Q: A lysine on one of the target's helices is ringed by nanobody side chains. What are the two proteins?

A: The target is an archaeal pyrrolidone-carboxylate peptidase, and the binder is a single antibody domain. All structures and outcomes here are computed, not measured.

Q: I have the sequences, numbered straight along each chain, with no antibody scheme.

Target: MKVILLTGFEPFGGSHINPSIEACKPLDGKEYNGYKVKVVEIPLRFDEVRSRLIKAIEVTKPSAVLSTGQAGSSMIRLERVAINVADARIAYNCGKHPVDEPIVEGGPVAYFSNLPLRNMLAAIEEEKIPVAISNSAGTFGCNHIFYDLMHYLKESDLRVPGGFIHVPSLPEQVMKKKGPSMSLGQIVKALDTAVKIIAESL

Starting nanobody: EVQLQESGGGLVQAGGSLRLSCAASGSTSGINLMGWYRQAPGKQREVVAVIDSDGIAAYVDSVKGRFTISRDNAKNTVYLQMNSLKPEDTAVYYCNVLIFGARLRNEWGKGTLVTVSS

Modelled complex:
């Protein structure tokens, strides 16, 4: 059975939960158009993100890769572009604190997602879930994995589509700070819809 | 350039064990992953196990619980302990290193034959 690799991040920054991995988990093992989803959790550590992603790809041999992460937004964000910049507001867990540095020394300045973003957007909108195409994934862990993903796929000549979706915080994560959120059920439905569109495009 | 030398292959009865070893030499800075792949006669090369510099491993499902990959970073050496061997494990086993940079480089050993007789 051919595989679609779906990744989410482990909890970070004192949080006990990360909506990206939690929304991925219900999809693990599901089948879409002859493709089976494999979910992998990625640590949010500068020196581990790359190796954990590459291991997952090498072992699962996926036909497509969708990475996910949390953002402080009320919408599902379909990320168009990863940029070759590590500019962290705080140090990573490993103590590394990149400021305006390349993610890959000598690598391209940017990579576009090659997932079917417009079809994904339309399908998620049909489910009445707030969604937009985003033109910046930031310069911290989420952009980092997105850039490493696209660089690896391109340099390996795998012809495997890849991209990144930011998902909102869960309501329980924003009780004190009163920030934007989306229910886990809606996030799961958005990812389910996204994976369906990806599988149909393969 | 990185040079890879495998050893430890051979003939073994089903249910037996072998330990493969691969030493990396040359320009070994920048090695991201080390791993073992195998190619059976008439088949494509497939992954068996990979391990990062922190010692975290991943395995293909067909070898989980039977094979253990490990690495010695000081010696730039990766090992594959193969237990409970089956005839379908018969293949040429290749060592691989991945160097992640502006250009991605995969370096391969020459391979070591493992034959598992029934």
């Amino acid at each position: 059975m051919k595989v679609i690799l779906l990744t989410g991040f482990e909890p970070f920054g004192g949080s006990h939960i990360n909506p990206s991995i939690e929304a991925c988990k219900p999809l693990d093992g599901k089948e879409y158009n002859g493709y089976k989803v494999k979910v992998v959790e990625i640590p949010l550590r500068f020196d581990e993100v790359r190796s954990r992603l590459i291991k997952a790809i090498e072992v699962t041999k996926p036909s497509a890769v969708l990475s996910t992460g949390q953002a402080g937004s009320s919408m599902i964000r379909l990320e168009r572009v990863a940029i070759n910049v590590a500019d962290a507001r705080i140090a990573y867990n490993c103590g590394k604190h990149p400021v305006d540095e390349p993610i890959v020394e000598g690598g391209p300045v940017a990579y576009f997602s090659n997932l079917p973003l417009r079809n994904m957007l339309a399908a998620i909108e049909e489910e009445k879930i707030p969604v937009a195409i985003s033109n910046s994934a930031g310069t911290f862990g989420c952009n980092h994995i997105f850039y490493d993903l696209m660089h690896y796929l391109k340099e390996s000549d795998l012809r495997v589509p890849g991209g990144f979706i930011h998902v909102p915080s869960l309501p329980e994560q924003v009780m004190k700070k009163k920030g934007p959120s989306m229910s886990l059920g809606q996030i799961v439905k958005a990812l389910d819809t996204a994976v369906k569109i990806i599988a149909e495009s393969l | 350039e990185v040079q890879l030398q495998e050893s430890g292959g051979g003939l073994v009865q089903a249910g037996g064990s072998l330990r493969l070893s691969c030493a990396a030499s040359g320009s070994t800075s920048g090695i991201n992953l080390m791993g073992w792949y195998r190619q059976a006669p008439g088949k494509q090369r497939e992954v068996v196990a990979v391990i990062d510099s922190d010692g975290i491993a991943a395995y293909v499902d067909s070898v989980k619980g039977r094979f253990t990959i490990s690495r010695d970073n000081a010696k730039n050496t990766v090992y594959l302990q193969m237990n409970s061997l089956k005839p379908e494990d018969t293949a040429v086993y290749y060592c691989n290193v991945l160097i992640f940079g502006a250009r991605l480089r995969n370096e391969w050993g020459k391979g070591t034959l493992v034959t598992v007789s029934s």

Binder Leu33 rests against target Ile54 and that lysine, Lys55. Binder Leu104 contacts target Tyr152, Glu155 and Ser156. How do L33I and L104D change affinity?

A: They probably lower it sharply, and no reliable pose emerges. Aspartate may be repelled by target Glu155, though either swap could be responsible.

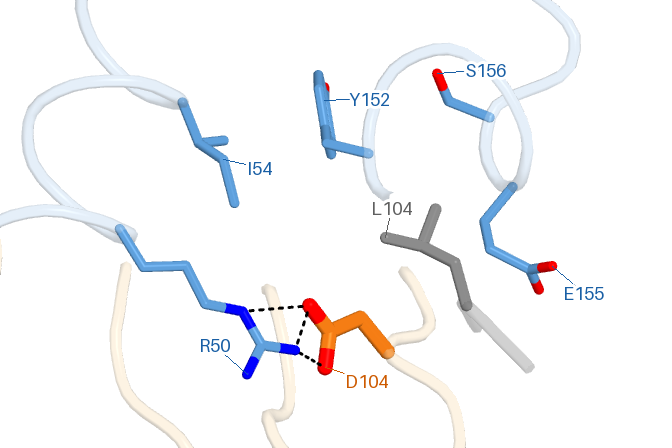
L104D near target Tyr152, Glu155 and Ser156, with the old side chain gray, the new one orange and target residues blue. Throughout, dashed lines are the polar contacts of just the one model drawn; the text follows the consensus of the predictions, so the two can differ.

Q: Binder Phe100 nestles among target Arg50, Ile54, Val104, Asp148, His151 and Tyr152. Does F100Y, with L33N and L104G at those same leucines, help or hurt?

A: It is predicted to hurt badly, leaving the placement uncertain. Giving up two nonpolar contact residues could explain that, whatever tyrosine does.

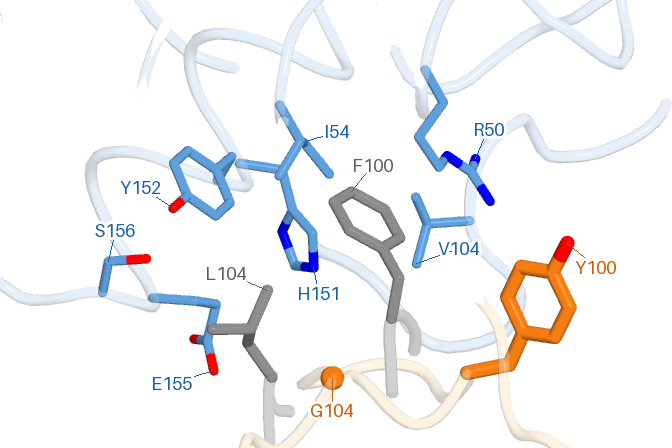
F100Y and L104G on the incumbent's pose, near target Ile54, His151 and Tyr152.

Q: Binder Asn32 grazes target Arg50 and Ser51, and binder Asn106 has no lasting contact. What is the expected affinity change for N32G with N106D?

A: A large predicted decrease, without a dependable pose. The sparse original contacts don't explain it.

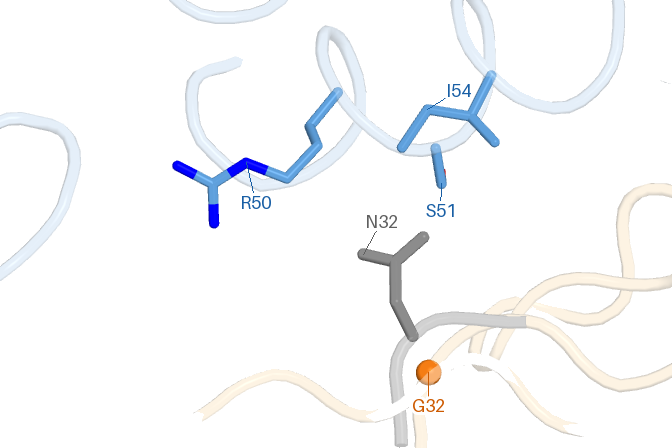
N32G on the incumbent's pose, near target Arg50 and Ser51.

Q: Target Lys55 makes a salt bridge with binder Asp52 and a backbone hydrogen bond with binder Ile56. Binder Leu98 leans on target Ile54. Should D52F, I56N and L98G keep, gain or lose binding?

A: They are likely to lose much of it, and the model finds no convincing fit. Removing a charge partner and a hydrophobic contact together may be too costly.

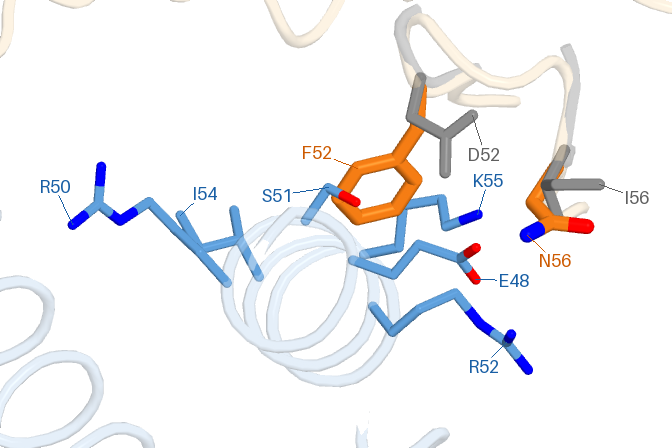
D52F and I56N on the incumbent's pose, near target Arg52 and Lys55.

Q: Binder Val50 and Ala58 also flank target Lys55, alongside binder Ile56. What do V50D, I56V and A58M do to affinity?

A: They probably reduce it greatly, with no trustworthy pose. Aspartate and the longer methionine may fit poorly around the lysine.

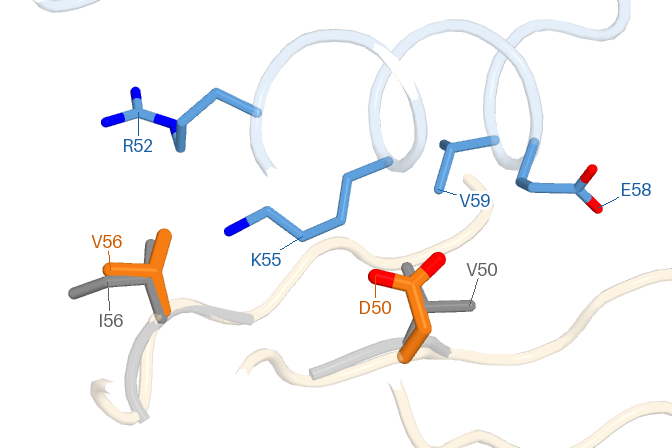
I56V and V50D on the incumbent's pose, near target Lys55, Glu58 and Val59.

Q: Binder Ala57 brushes target Lys55, and binder Arg103 forms a salt bridge with target Glu155. Do A57D and R103W help or hurt?

A: They hurt severely in the prediction, and the pose is unresolved. Tryptophan cannot replace the ion pair, which may contribute.

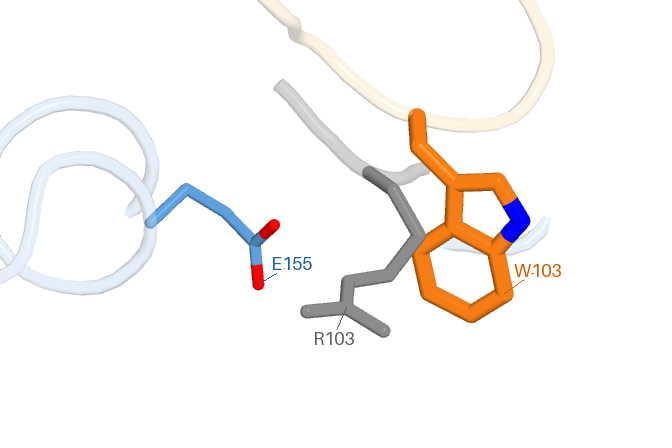
R103W on the incumbent's pose, near target Glu155.

Q: Binder Tyr59 only skims target Val59. What is expected from Y59I, with L33Y beside target Ile54 and Lys55, and R103K at the Glu155 bridge?

A: A steep drop in predicted affinity, again without a credible pose. Lysine preserves the charge, so crowding by tyrosine at 33 is one possibility. The incumbent, the best design so far, is still the starting sequence.

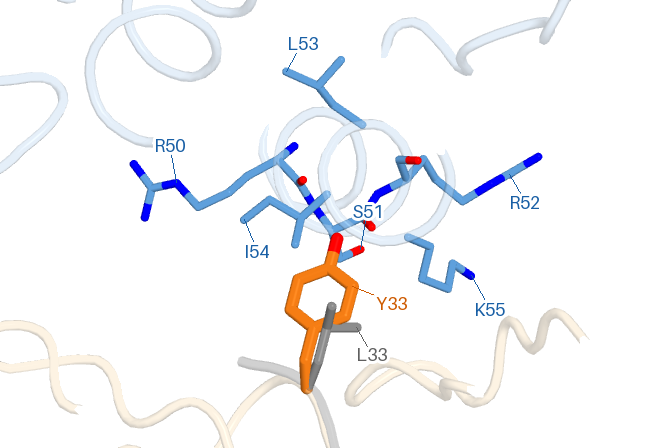
L33Y on the incumbent's pose, near target Ser51, Ile54 and Lys55.

Q: F100L alters the ring beside target His151 and Tyr152, and N106R alters the idle asparagine. Is binding kept, gained or lost?

A: A large gain is likely, and this variant becomes the incumbent. Binder Arg106 forms a salt bridge with target Glu58. Binder Leu100 retains much of the packing and adds a backbone hydrogen bond with target Arg50, while binder Asn32 now bonds to target Ser51. The new charge pair is a plausible cause, but neither swap is isolated.

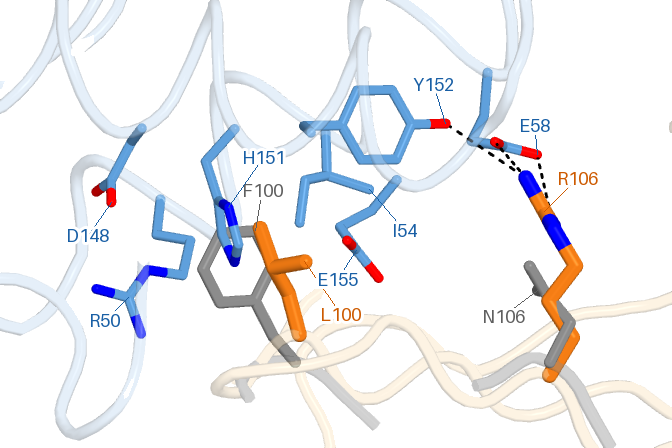
F100L and N106R near target Arg50, Glu58, His151 and Tyr152.

Q: Binder Leu98 touches target Ile54, and binder Gly101 makes a backbone hydrogen bond with target His151. How do L98V and G101V affect affinity?

A: They probably lower it. Both contacts survive, so the cause is unclear, though shorter valine may cover Ile54 less well.

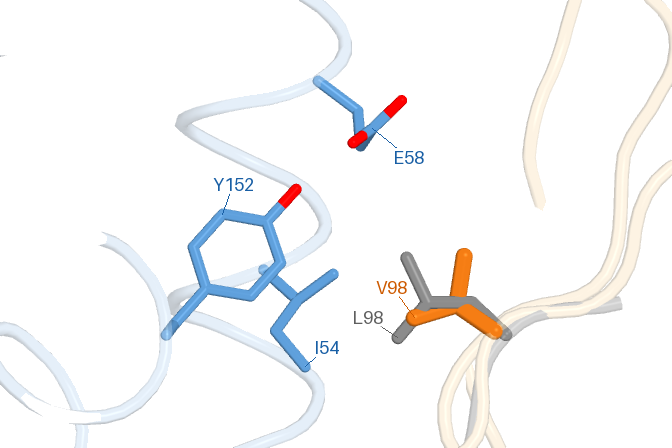
L98V near target Ile54, Glu58 and Tyr152.

Q: Binder Gly30 has no steady partner, Asn32 bonds to target Ser51, and Leu100 lies against target Arg50, Ile54, His151 and Tyr152. Do G30S, N32T and L100Y help or hurt?

A: They are predicted to help, and all three carry forward. Binder Ser30 and Thr32 make no stable contact, but Tyr100 reaches target Val104 and hydrogen-bonds to target Asp148. A ring with a polar tip seems suited to this partly charged pocket, though the credit cannot be divided.

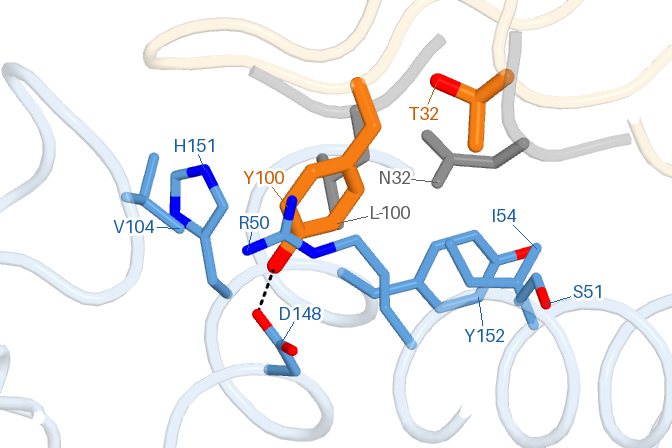
L100Y and N32T near target Ser51, Val104, Asp148 and Tyr152.

Q: Binder Leu33 now contacts just target Lys55, and binder Gly101 keeps its bond to target His151. What change is expected from L33I with G101R?

A: None to speak of in predicted affinity, so the incumbent stays. Binder Ile33 adds contact with target Ser51, and Arg101 keeps the backbone bond, which needs no particular side chain. This casts suspicion on L104D in the first variant, although the background differs.

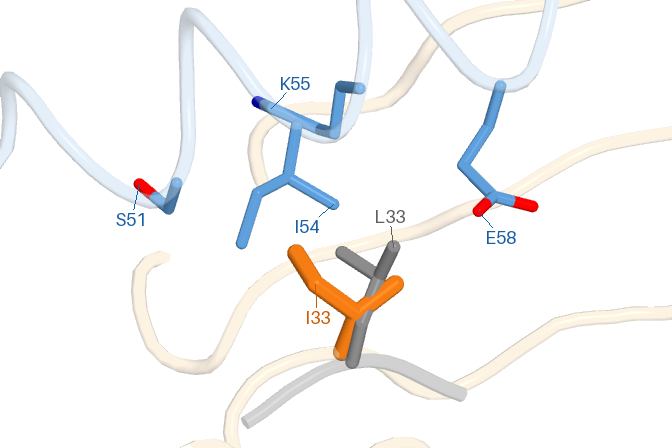
L33I near target Ser51, Ile54 and Lys55.

Q: Binder Thr32 lacks a partner, Ile56 has its backbone bond with target Lys55, and Tyr100 bonds to target Asp148. Will T32G, I56R and Y100L keep, gain or lose binding?

A: They are likely to lose some. Binder Arg56 gains a salt bridge with target Glu48, but Leu100 gives up target Val104, Asp148 and Tyr152. The emptier pocket may outweigh the added ion pair.

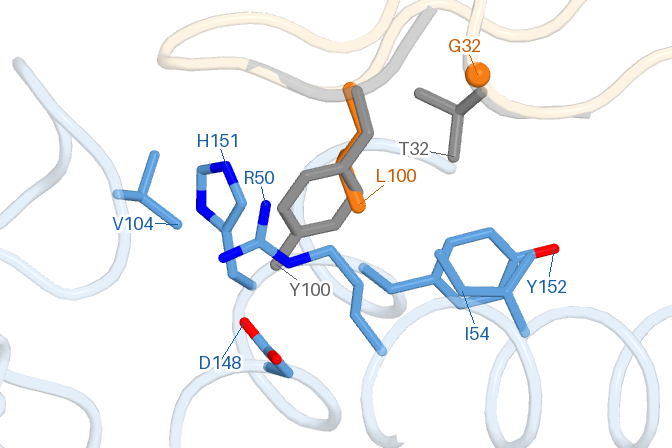
Y100L and T32G near target Val104, Asp148 and Tyr152.

Q: Binder Leu33, Val50 and Ala58 all press on target Lys55, with Ala58 also meeting target Val59. How do L33V, V50G and A58D change affinity?

A: They probably raise it, giving a new incumbent. Binder Asp58 forms a salt bridge with Lys55, while Gly50 largely withdraws, perhaps making room. Binder Val33 contacts target Ser51, Ile54 and Lys55, and binder Thr32 gains a backbone bond with Ser51.

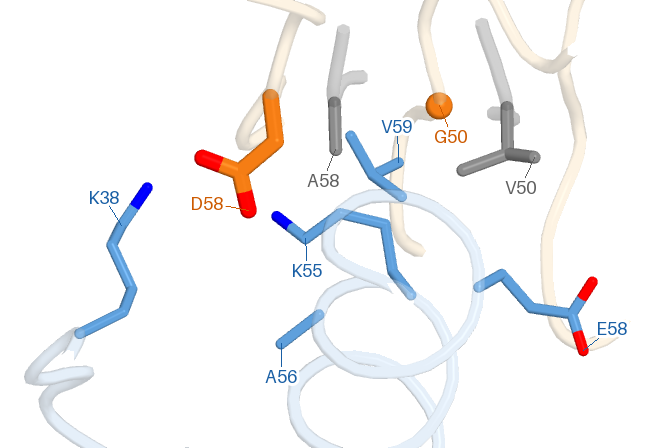
A58D and V50G near target Lys55 and Val59.

Q: Binder Gly50 and Ile51 hardly reach target Lys55, while binder Asp58 pairs with it. Do G50P, I51L and D58V help or hurt?

A: They hurt considerably, by prediction. Binder Pro50 and Val58 both touch target Lys55 and Val59, and Leu51 stays peripheral, but that salt bridge is gone. Nonpolar contact seems a poor substitute, and proline may also strain the strand.

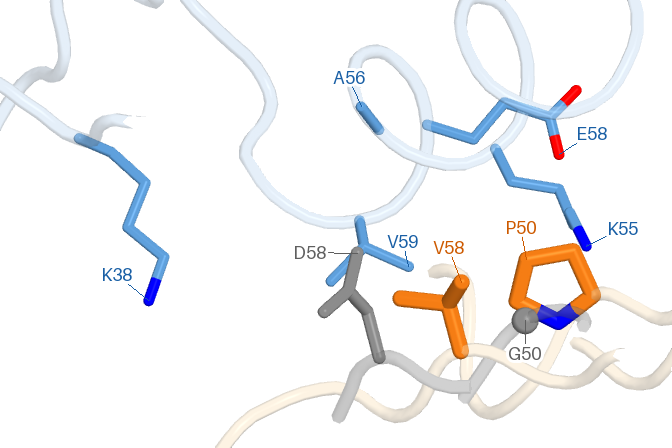
D58V and G50P near target Lys55 and Val59.

Q: Binder Asp54 bridges target Arg45 and Arg52, close to the like-charged Glu48. Binder Ala102 touches target Gly106 and makes a backbone bond with target His151. What is expected from D54Q and A102Q, with D58V again at the Lys55 bridge?

A: A large decrease in predicted affinity. Binder Gln102 adds a hydrogen bond to target Gly106's backbone, but Gln54 and Val58 forfeit their salt bridges. Both variants containing D58V fare badly, which implicates it without proof.

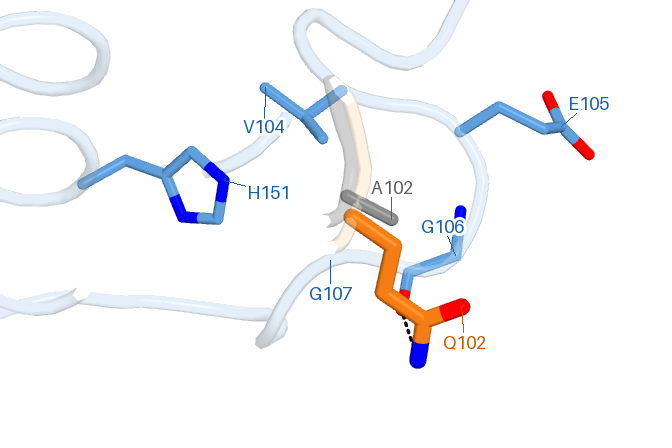
A102Q near target Gly106 and His151.

Q: Which design is best overall?

A: The one carrying G30S, N32T, L33V, V50G, A58D, F100Y and N106R. It has a confidently modelled interface and is predicted to bind far better than the start.

Final nanobody: EVQLQESGGGLVQAGGSLRLSCAASGSTSSITVMGWYRQAPGKQREVVAGIDSDGIADYVDSVKGRFTISRDNAKNTVYLQMNSLKPEDTAVYYCNVLIYGARLRREWGKGTLVTVSS

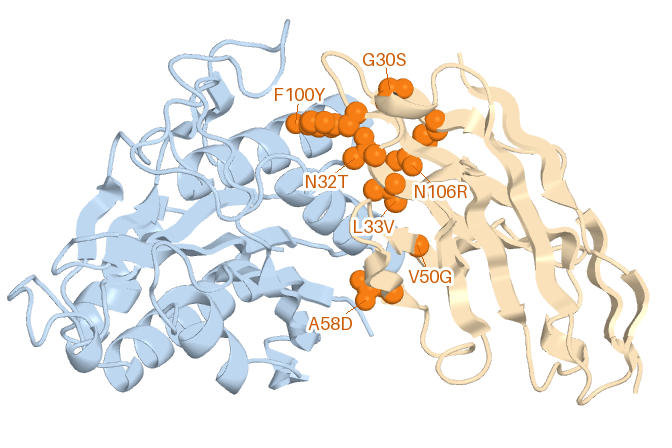
The final complex, with the target pale blue, the binder pale orange and side chains changed from the start as orange spheres.

Q: What does this target want from a binder?

A: The predictions favor matched charges around a nonpolar center, though every swap was judged alongside others. Binder aspartates at 52, 54 and 58 meet target Arg45, Arg52 and Lys55, and binder arginines at 103 and 106 meet target Glu155 and Glu58. Tyrosine at 100 fills the pocket and bonds to target Asp148. Leucines at 98 and 104 cover target Ile54 and Tyr152, with a modest aliphatic side chain at 33 and glycine at 50 beside Lys55.

The predictions argue against neutralizing those aspartates, shrinking the two leucines, putting a bulky ring at 33, or placing acids at 104 and 106, near the target's glutamates.